Designing an antibody against a DUF2007 domain-containing protein

An isoleucine on a strand of this bacterial DUF2007 domain-containing protein lies where the heavy and light chains of the starting antibody Fv meet. Around it are acidic strand residues, a helix bearing leucine and lysine, and an arginine in a loop.

Target sequence: MALVKPETFDDKEVTMVYVVGRLSEGKRVEQILSAKAIDYAVDIEPYQSRLLGILPVKHEGIGFYVLSAQVDFCRRVLREAGLVQGLVEEDRD

Starting design: VH: QVQLQESGPGLVKPSQTLSLTCTVSGYSITSGYDWNWIRQHPGKGLEWIGYIDYDGDTNYNPSLKSRVTISRDTSKNQFSLKLSSVTAADTAVYYCARGGLGSDYWGQGTLVTVSS VL: DVVMTQSPLSLPVTLGQPASISCRSSQSSEEPTEYLYLEWFQQRPGQSPRLLIYGVSRRYSGVPDRFSGSGSGTDFTLKISRVEAEDVGVYYCYQRFENFSTFGQGTKLEIK

The predicted pose of the binder on its target:
């Protein structure tokens, strides 16, 4: 079980790996991370959606945080599951 | 500046279909959120009826689902409730509301009375 | 199946005193995302519901800071630090689940 309480990460370095704007997508992210036994925390985060040809619309969504050491693994797992719209990525040098 | 407004008949006869429309201004119902119907019986609490989301998918209260249909007309930016086979127990104030992390915009509510 | 149970159902309060309303879910939530979809509403007499708190503890725009929310898992609390006459009304908790949503029964706050 990869259940998370916010206090679990109080003293640890974490990185946001995914952000969702709807509960059903969030549940799918949770299922995938839990199936891999990855601990995660969630919090309300700024969420920006963009429609083709339309200015960005800013909302609030749910951000998923994992240990920073696991972030690359988590990105790959989520991408392979087809969860790319909310994936938080960083450029390499 | 987002506004929701319910419209429809205030009186419905038993066994008929209750039909209400929510007109949304200031936000496109296809751009995000869940678009909810909620009711309140006289002197009672709030009861969630169901929603249609921005993709057009629906979810309904299990206690009502056999009688409920929620649909939308995206060209008019409206979503609608149909509740079939009504009885006096369906007399209530009906609200529409936008749902997300918070349900931030509500209509003013419309009373629907089911009476012979 | 899932019930949100509010306590108390009737809450007489002296002006200027604190008030506290509890909301408990009958479904154990091991999934943090669902508990974040916890809201509190105020319904003044004759009005539509008004959003007070979302995300368990986030005050909606324009809500006075005497209102606060807290909780986790299945247990949630709305607090009013100092009740004012305008706070009279019925308060509801509301939780979204993946496939349905449900309200608590409501708590009627009155000035005694």
């Amino acid at each position: 079980m990869a259940l998370v309480k916010p206090e679990t990460f109080d003293d640890k370095e974490v990185t946001m790996v995914y952000v969702v704007g709807r509960l059903s997508e969030g549940k799918r992210v949770e299922q995938i991370l839990s199936a891999k036994a990855i601990d995660y925390a969630v919090d309300i985060e700024p969420y920006q959606s963009r429609l083709l040809g339309i200015l960005p619309v800013k909302h609030e969504g749910i951000g998923f945080y994992v240990l920073s050491a696991q972030v690359d693994f988590c990105r790959r797992v989520l991408r392979e599951a087809g969860l790319v719209q909310g994936l938080v990525e960083e450029d390499r040098d | 500046q987002v506004q929701l407004q319910e419209s429809g008949p205030g009186l419905v006869k038993p066994s008929q279909t209750l039909s209400l429309t929510c007109t949304v201004s200031g936000y496109s119902i296809t751009s995000g959120y869940d678009w909810n119907w909620i009711r309140q019986h006289p002197g009672k609490g709030l009861e969630w009826i169901g929603y249609i989301d921005y993709d057009g998918d629906t979810n309904y209260n299990p206690s009502l689902k056999s009688r409920v249909t929620i649909s939308r007309d995206t060209s008019k930016n409206q979503f609608s409730l149909k509740l079939s086979s009504v009885t006096a127990a369906d007399t209530a104030v009906y609200y529409c509301a936008r749902g997300g992390l918070g349900s931030d915009y509500w209509g003013q509510g419309t009373l629907v009375t089911v009476s012979s | 199946d899932v019930v949100m149970t509010q306590s108390p159902l009737s809450l007489p309060v002296t002006l200027g005193q604190p008030a506290s309303i509890s909301c408990r879910s009958s479904q154990s939530s091991e999934e943090p995302t669902e508990y974040l979809y916890l809201e509190w509403f105020q319904q003044r007499p004759g009005q539509s519901p008004r959003l007070l708190i979302y995300g368990v503890s986030r005050r909606y725009s324009g809500v006075p800071d005497r209102f606060s929310g807290s909780g986790s898992g299945t247990d949630f609390t709305l607090k009013i630090s100092r009740v004012e006459a305008e706070d009279v009304g019925v308060y509801y908790c509301y939780q979204r689940f993946e496939n349905f949503s449900t309200f608590g029964q409501g708590t009627k706050l009155e000035i005694k």

The structures here are modeled, so every effect on binding is a prediction. Binder residues carry H: or L: for the heavy or light chain and are numbered sequentially along each; target residues have no prefix. Each step starts from the best design so far.

1. L:Arg58Leu replaces a CDR-L2 arginine that forms salt bridges with Asp43 and Glu60 and rests against Ile44. The variant comes out far behind in the prediction, with no reliable binding pose. Leucine keeps hydrocarbon bulk but cannot pair with the acids, which is the likely cost.

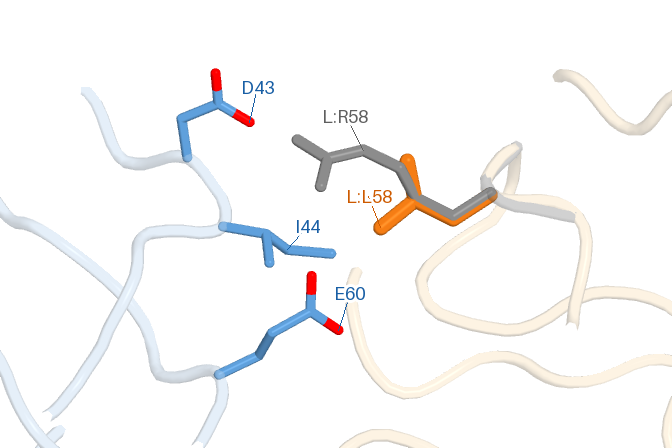
L:Arg58Leu laid onto the earlier pose beside Asp43, Ile44 and Glu60, with the old side chain gray, the new orange and target residues blue. Throughout, dashed lines are the polar contacts of just the one model drawn; the text counts only contacts that most of the models share.

2. L:Gly55Ile/L:Arg96Lys changes a CDR-L2 glycine that grazes Ile44 and a CDR-L3 arginine that just reaches Leu23. The pair is predicted to destabilize the complex greatly, and no clear pose emerges. Isoleucine may crowd the loop, but such faint contacts explain little.

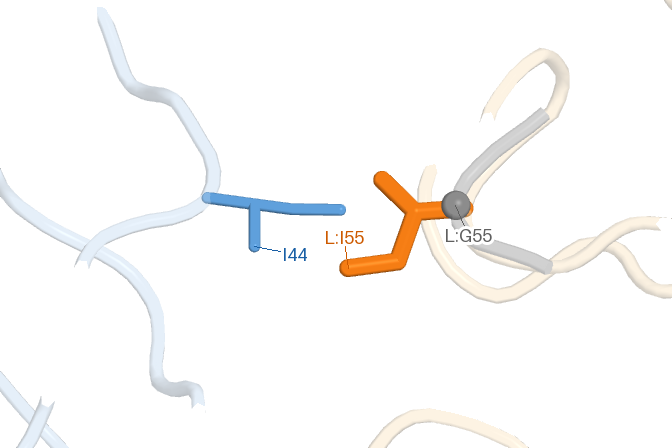
L:Gly55Ile laid onto the earlier pose near Ile44.

3. L:Glu31Tyr removes a CDR-L1 glutamate that pairs with Lys27 but sits close to the like-charged Glu30. This comes out ahead in the prediction and is kept. Tyrosine lies along Lys27, Glu30 and Gln31 and hydrogen-bonds to Gln31, while L:Pro32 leaves Tyr40. Less repulsion and broader coverage of the helix probably outweigh the lost salt bridge.

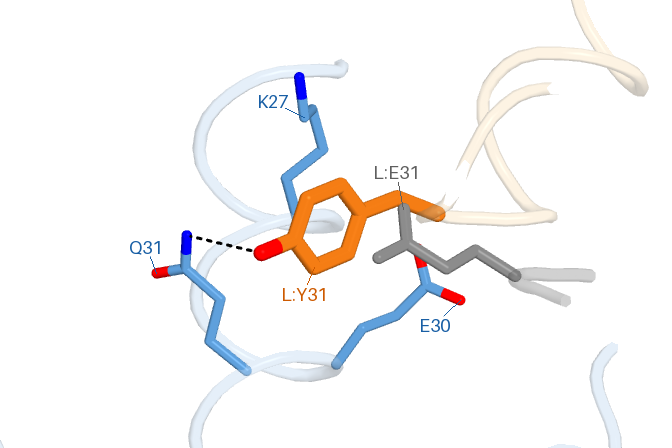
L:Glu31Tyr with Lys27, Glu30 and Gln31.

4. H:Thr30Val/L:Arg58Phe alters a CDR-H1 threonine that brushes Leu52, along with the arginine bridging Asp43 and Glu60. The prediction puts it far behind, without a dependable pose. As in step 1, losing the positive charge is a plausible cause, though the swaps are not separated here.

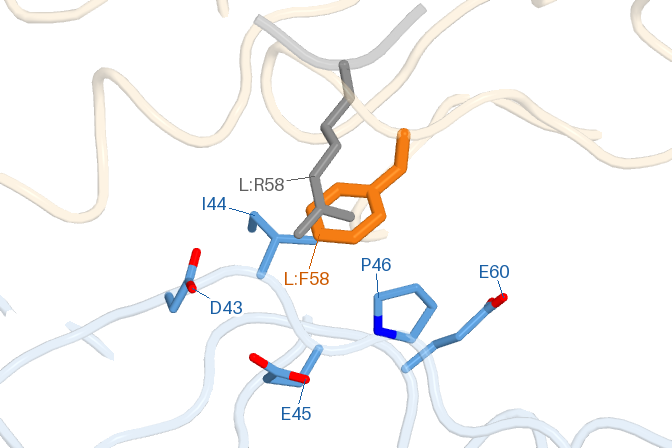
L:Arg58Phe with Asp43, Ile44, Glu45, Pro46 and Glu60.

5. L:Pro32Met/L:Tyr54Arg replaces a CDR-L1 proline touching Leu3 and Glu30 and a framework tyrosine hydrogen-bonded to Glu60. Together they are predicted to stabilize the complex, and both carry forward. Methionine contacts Leu3 and Val42, with a backbone hydrogen bond to Glu30; arginine lies against Ile44 and forms a salt bridge with Glu60. H:Leu101 loses Ile62. The charge pairing, the flexible hydrophobic side chain or both could supply the gain.

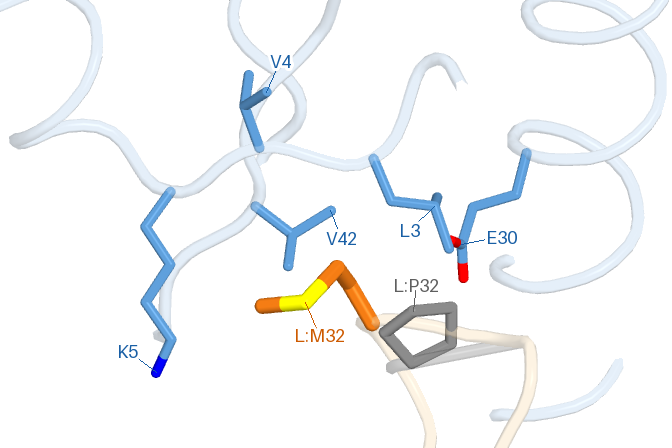
L:Pro32Met with Leu3, Val4, Lys5, Glu30 and Val42.

6. L:Arg96Glu reverses the charge of the CDR-L3 residue at the edge of Leu23. It falls far behind in the prediction. Glutamate makes the same marginal contact, and L:Thr33 stops packing against Glu30. That hardly explains so large a loss; the arginine may support the antibody's own loops.

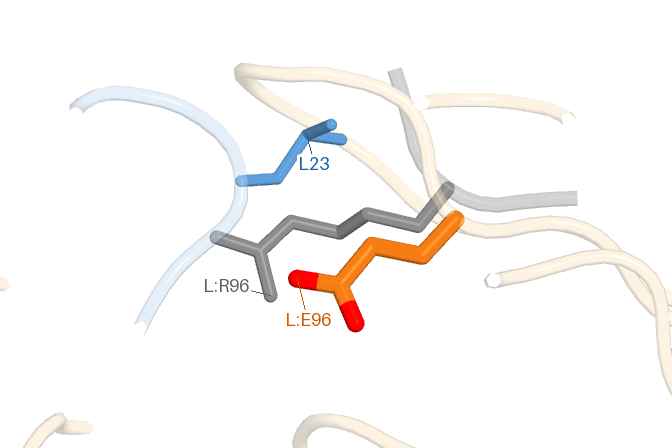
L:Arg96Glu beside Leu23.

7. H:Tyr54Asp/L:Leu36Gln changes a CDR-H2 tyrosine that touches and hydrogen-bonds to Arg22, and a CDR-L1 leucine covering Val42, Asp43, Ile44 and Ile62. Strong destabilization is predicted. Aspartate pairs with Arg22, but glutamine finds no lasting contact. The pose shifts, with L:Tyr31 trading Glu30 and Gln31 for Leu23. A polar amide probably suits the leucine's hydrophobic patch poorly.

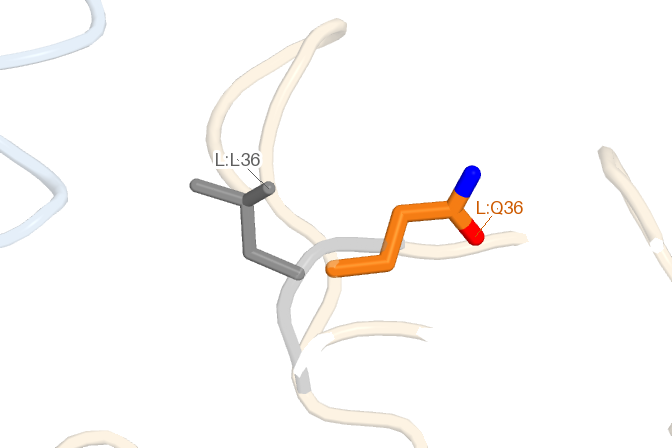
L:Leu36Gln, with the old binder laid onto the new pose and no target residue near enough to draw.

8. H:Leu101Lys/L:Arg54Ser replaces the CDR-H3 leucine lying on Ile44, Glu60 and Gly61, and the arginine paired with Glu60. The design comes out far behind in the prediction and cannot be placed with confidence. Serine gives up the salt bridge, and lysine may bury a charge where leucine fitted; either could be responsible.

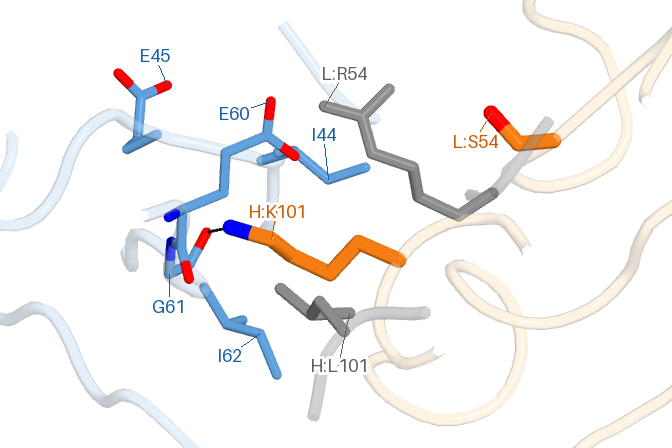
H:Leu101Lys/L:Arg54Ser with Ile44, Glu45, Glu60, Gly61 and Ile62.

9. H:Asp55Trp/L:Tyr37Arg exchanges a CDR-H2 aspartate paired with Arg22 and a CDR-L1 tyrosine against Leu23 and Ile62. This is predicted to destabilize the complex severely. Tryptophan rests on Arg22, which gains a salt bridge to H:Asp57 but loses its hydrogen bond to H:Tyr54. The new arginine keeps Leu23 but not Ile62, and L:Arg54 leaves Ile44. Charge on that nonpolar surface is one likely penalty.

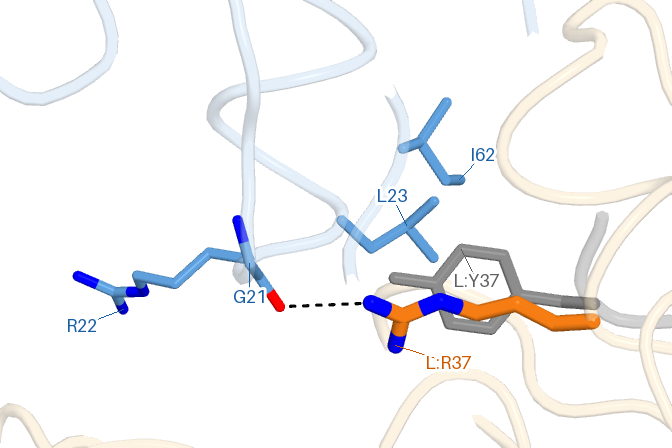
L:Tyr37Arg with Gly21, Arg22, Leu23 and Ile62.

10. H:Leu101Arg/L:Thr33Ser changes the leucine over Ile44, Glu60 and Gly61, plus a CDR-L1 threonine that nestles among Gly26, Ile62 and Phe64 and hydrogen-bonds to Glu30. In the prediction it ends far behind, its pose uncertain. Serine removes a methyl group from the groove between helix and strand, while arginine adds length and charge, and both may hurt.

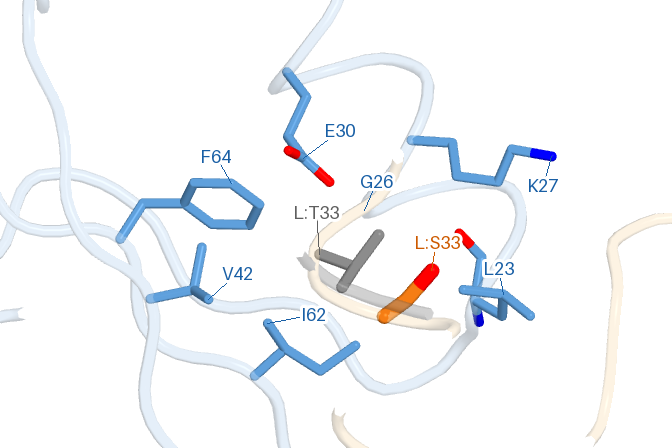
L:Thr33Ser laid onto the earlier pose among Leu23, Gly26, Glu30, Ile62 and Phe64.

11. L:Met32Phe/L:Glu34Asp alters the methionine on Leu3 and Val42, and a CDR-L1 glutamate that lies against Leu23 and Lys27 and pairs with the lysine. It comes out behind in the prediction. Phenylalanine moves to Val4 and Tyr40, and aspartate keeps the salt bridge without the packing. The links from L:Glu98 to Lys27 and H:Tyr54 to Arg22 lose their salt bridge and hydrogen bond, respectively. Side-chain shape and reach seem to matter even when chemistry is conserved.

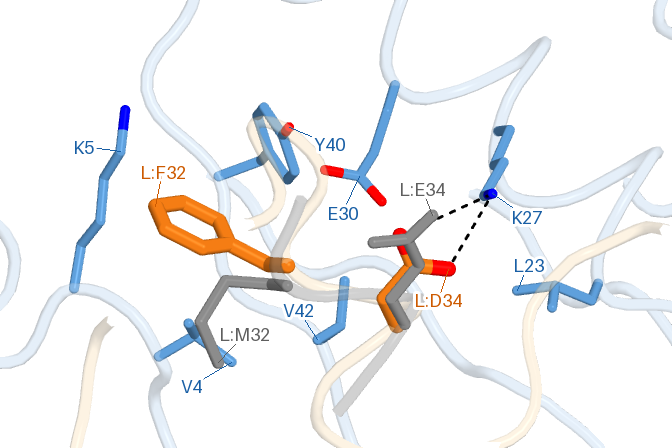
L:Met32Phe/L:Glu34Asp with Val4, Leu23, Lys27, Glu30, Tyr40 and Val42.

12. L:Leu36Ile/L:Arg58Asp replaces the leucine over Val42, Asp43, Ile44 and Ile62, and the arginine now engaging Asp43 and Ile44. A large destabilization is predicted. Isoleucine keeps the same neighbors, but aspartate puts negative charge beside Asp43, and H:Tyr54 loses its hydrogen bond to Arg22. Repulsion probably contributes, although the isoleucine may carry its own cost.

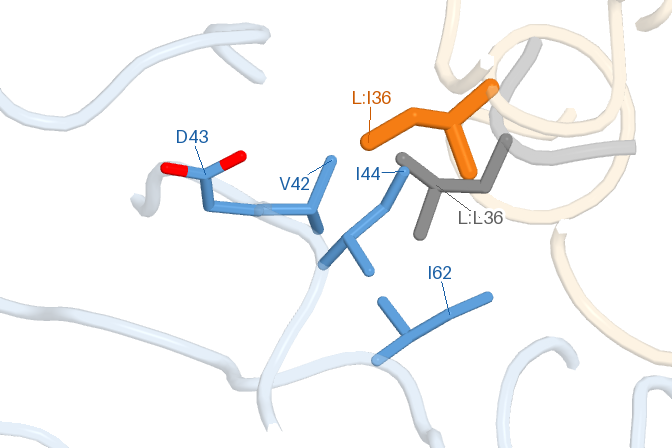
L:Leu36Ile with Val42, Asp43, Ile44 and Ile62.

13. L:Leu36Gly/L:Gly55Arg strips the side chain from that strand-covering leucine and enlarges a CDR-L2 glycine with no persistent target contact. The pair lands far behind in the prediction, with no trustworthy pose. Glycine would leave the patch uncovered, and arginine, like isoleucine in step 2, may not fit.

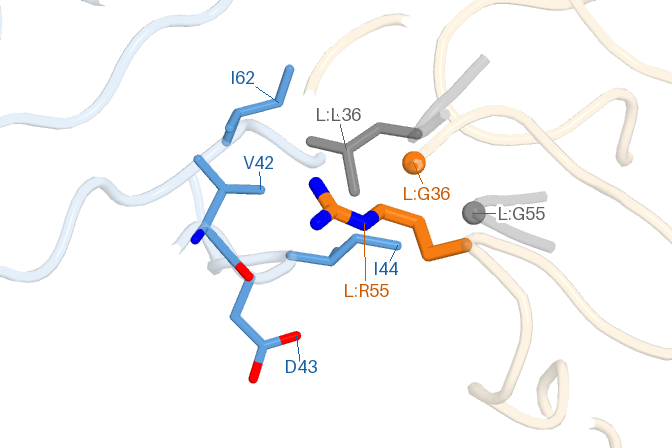
L:Leu36Gly/L:Gly55Arg with Val42, Asp43, Ile44 and Ile62.

14. L:Leu36Trp puts a large aromatic in place of the leucine spanning Val42 to Ile44 and Ile62. This single swap is predicted to destabilize the complex greatly. Tryptophan holds the first strand but misses Ile62, which H:Leu101 picks up, and L:Thr33 loses its packing against Glu30. The ring is probably too bulky to seat as leucine does.

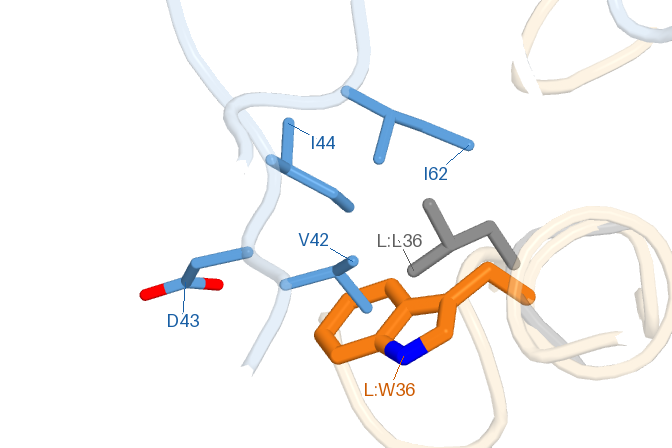
L:Leu36Trp with Val42, Asp43, Ile44 and Ile62.

15. L:Leu36Ile, now alone, changes only the branching of the side chain on that same patch. It comes out far behind in the prediction, this time without a settled pose. Branching next to the backbone may disturb the loop or its fit, so the loss in step 12 cannot be assigned to the aspartate alone.

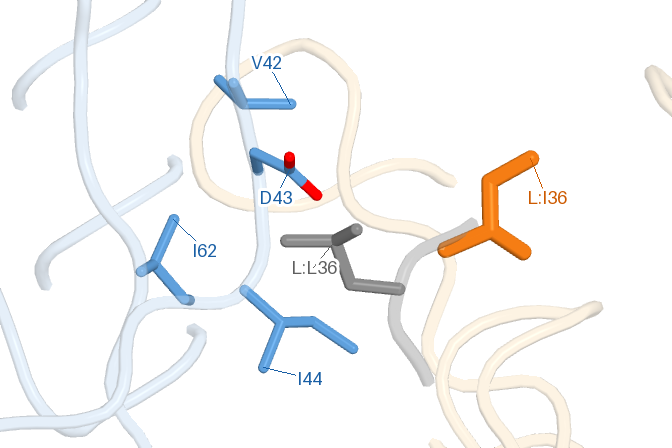
L:Leu36Ile laid onto the earlier pose beside Val42, Asp43, Ile44 and Ile62.

16. H:Tyr33Leu/L:Thr33Val replaces a CDR-H1 tyrosine on His59 and the groove threonine hydrogen-bonded to Glu30. The pair is predicted to stabilize the complex and becomes the best design so far. Leucine keeps His59. Valine gives up the side-chain hydrogen bond but retains the backbone one, and adds Leu23, Lys27 and Val42 to Gly26, Ile62 and Phe64. A methyl group plausibly suits this groove better than a hydroxyl, though the heavy-chain swap may share the credit.

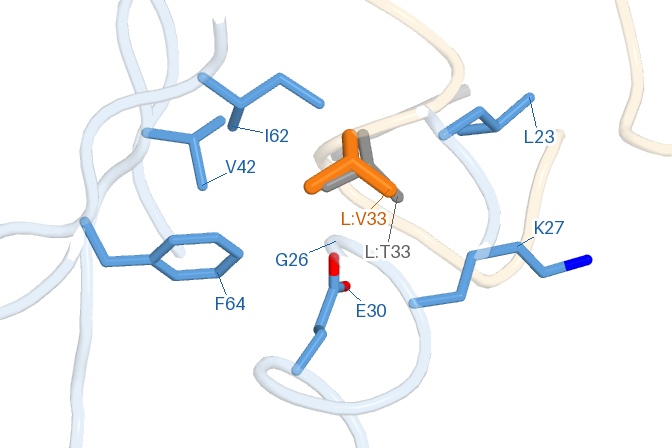
L:Thr33Val among Leu23, Gly26, Lys27, Glu30, Val42, Ile62 and Phe64.

17. L:Glu30Lys reverses a CDR-L1 charge that only skims the target's Glu30. The prediction is essentially level, and the swap is not kept. Lysine is just as peripheral, probably too exposed to solvent for its charge to matter.

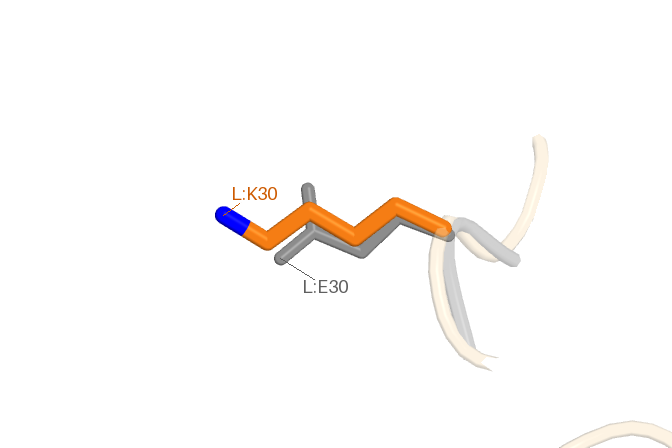
L:Glu30Lys, with no target residue near enough to draw.

The best design overall comes from step 16 and is far ahead of the start in the prediction, with a confidently modeled interface. It carries H:Tyr33Leu/L:Glu31Tyr/L:Pro32Met/L:Thr33Val/L:Tyr54Arg.

Final design: VH: QVQLQESGPGLVKPSQTLSLTCTVSGYSITSGLDWNWIRQHPGKGLEWIGYIDYDGDTNYNPSLKSRVTISRDTSKNQFSLKLSSVTAADTAVYYCARGGLGSDYWGQGTLVTVSS VL: DVVMTQSPLSLPVTLGQPASISCRSSQSSEYMVEYLYLEWFQQRPGQSPRLLIRGVSRRYSGVPDRFSGSGSGTDFTLKISRVEAEDVGVYYCYQRFENFSTFGQGTKLEIK

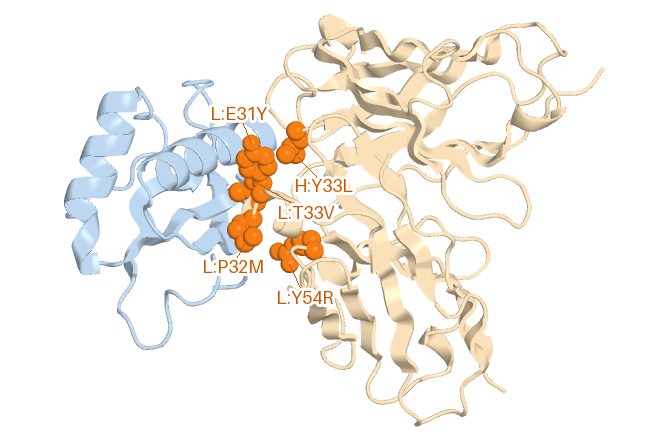
The final complex, with the target pale blue, the binder pale orange and side chains that differ from the start as orange spheres.

The predictions favor a closely fitted nonpolar center built on CDR-L1: L:Tyr31 along the helix, a small hydrophobic L:Val33 in the groove, L:Leu36 on the strands and L:Tyr37 over Leu23 and Ile62. Flexible L:Met32 borders this patch, H:Leu101 covers Ile44 and H:Leu33 meets His59. Of the retained swaps, only L:Glu31Tyr is tested alone.

Around that center they favor complementary charges: L:Arg54 and L:Arg58 for Glu60 and Asp43, L:Glu34 and L:Glu98 for Lys27, and H:Asp53 and H:Asp55, flanking H:Tyr54, for Arg22. They argue against reshaping L:Leu36, even to isoleucine, removing the charge of L:Arg58 or reversing that of L:Arg96. With less certainty, because those swaps come in pairs, they also disfavor bulk at L:Gly55 and positive charge at H:Leu101 or L:Tyr37.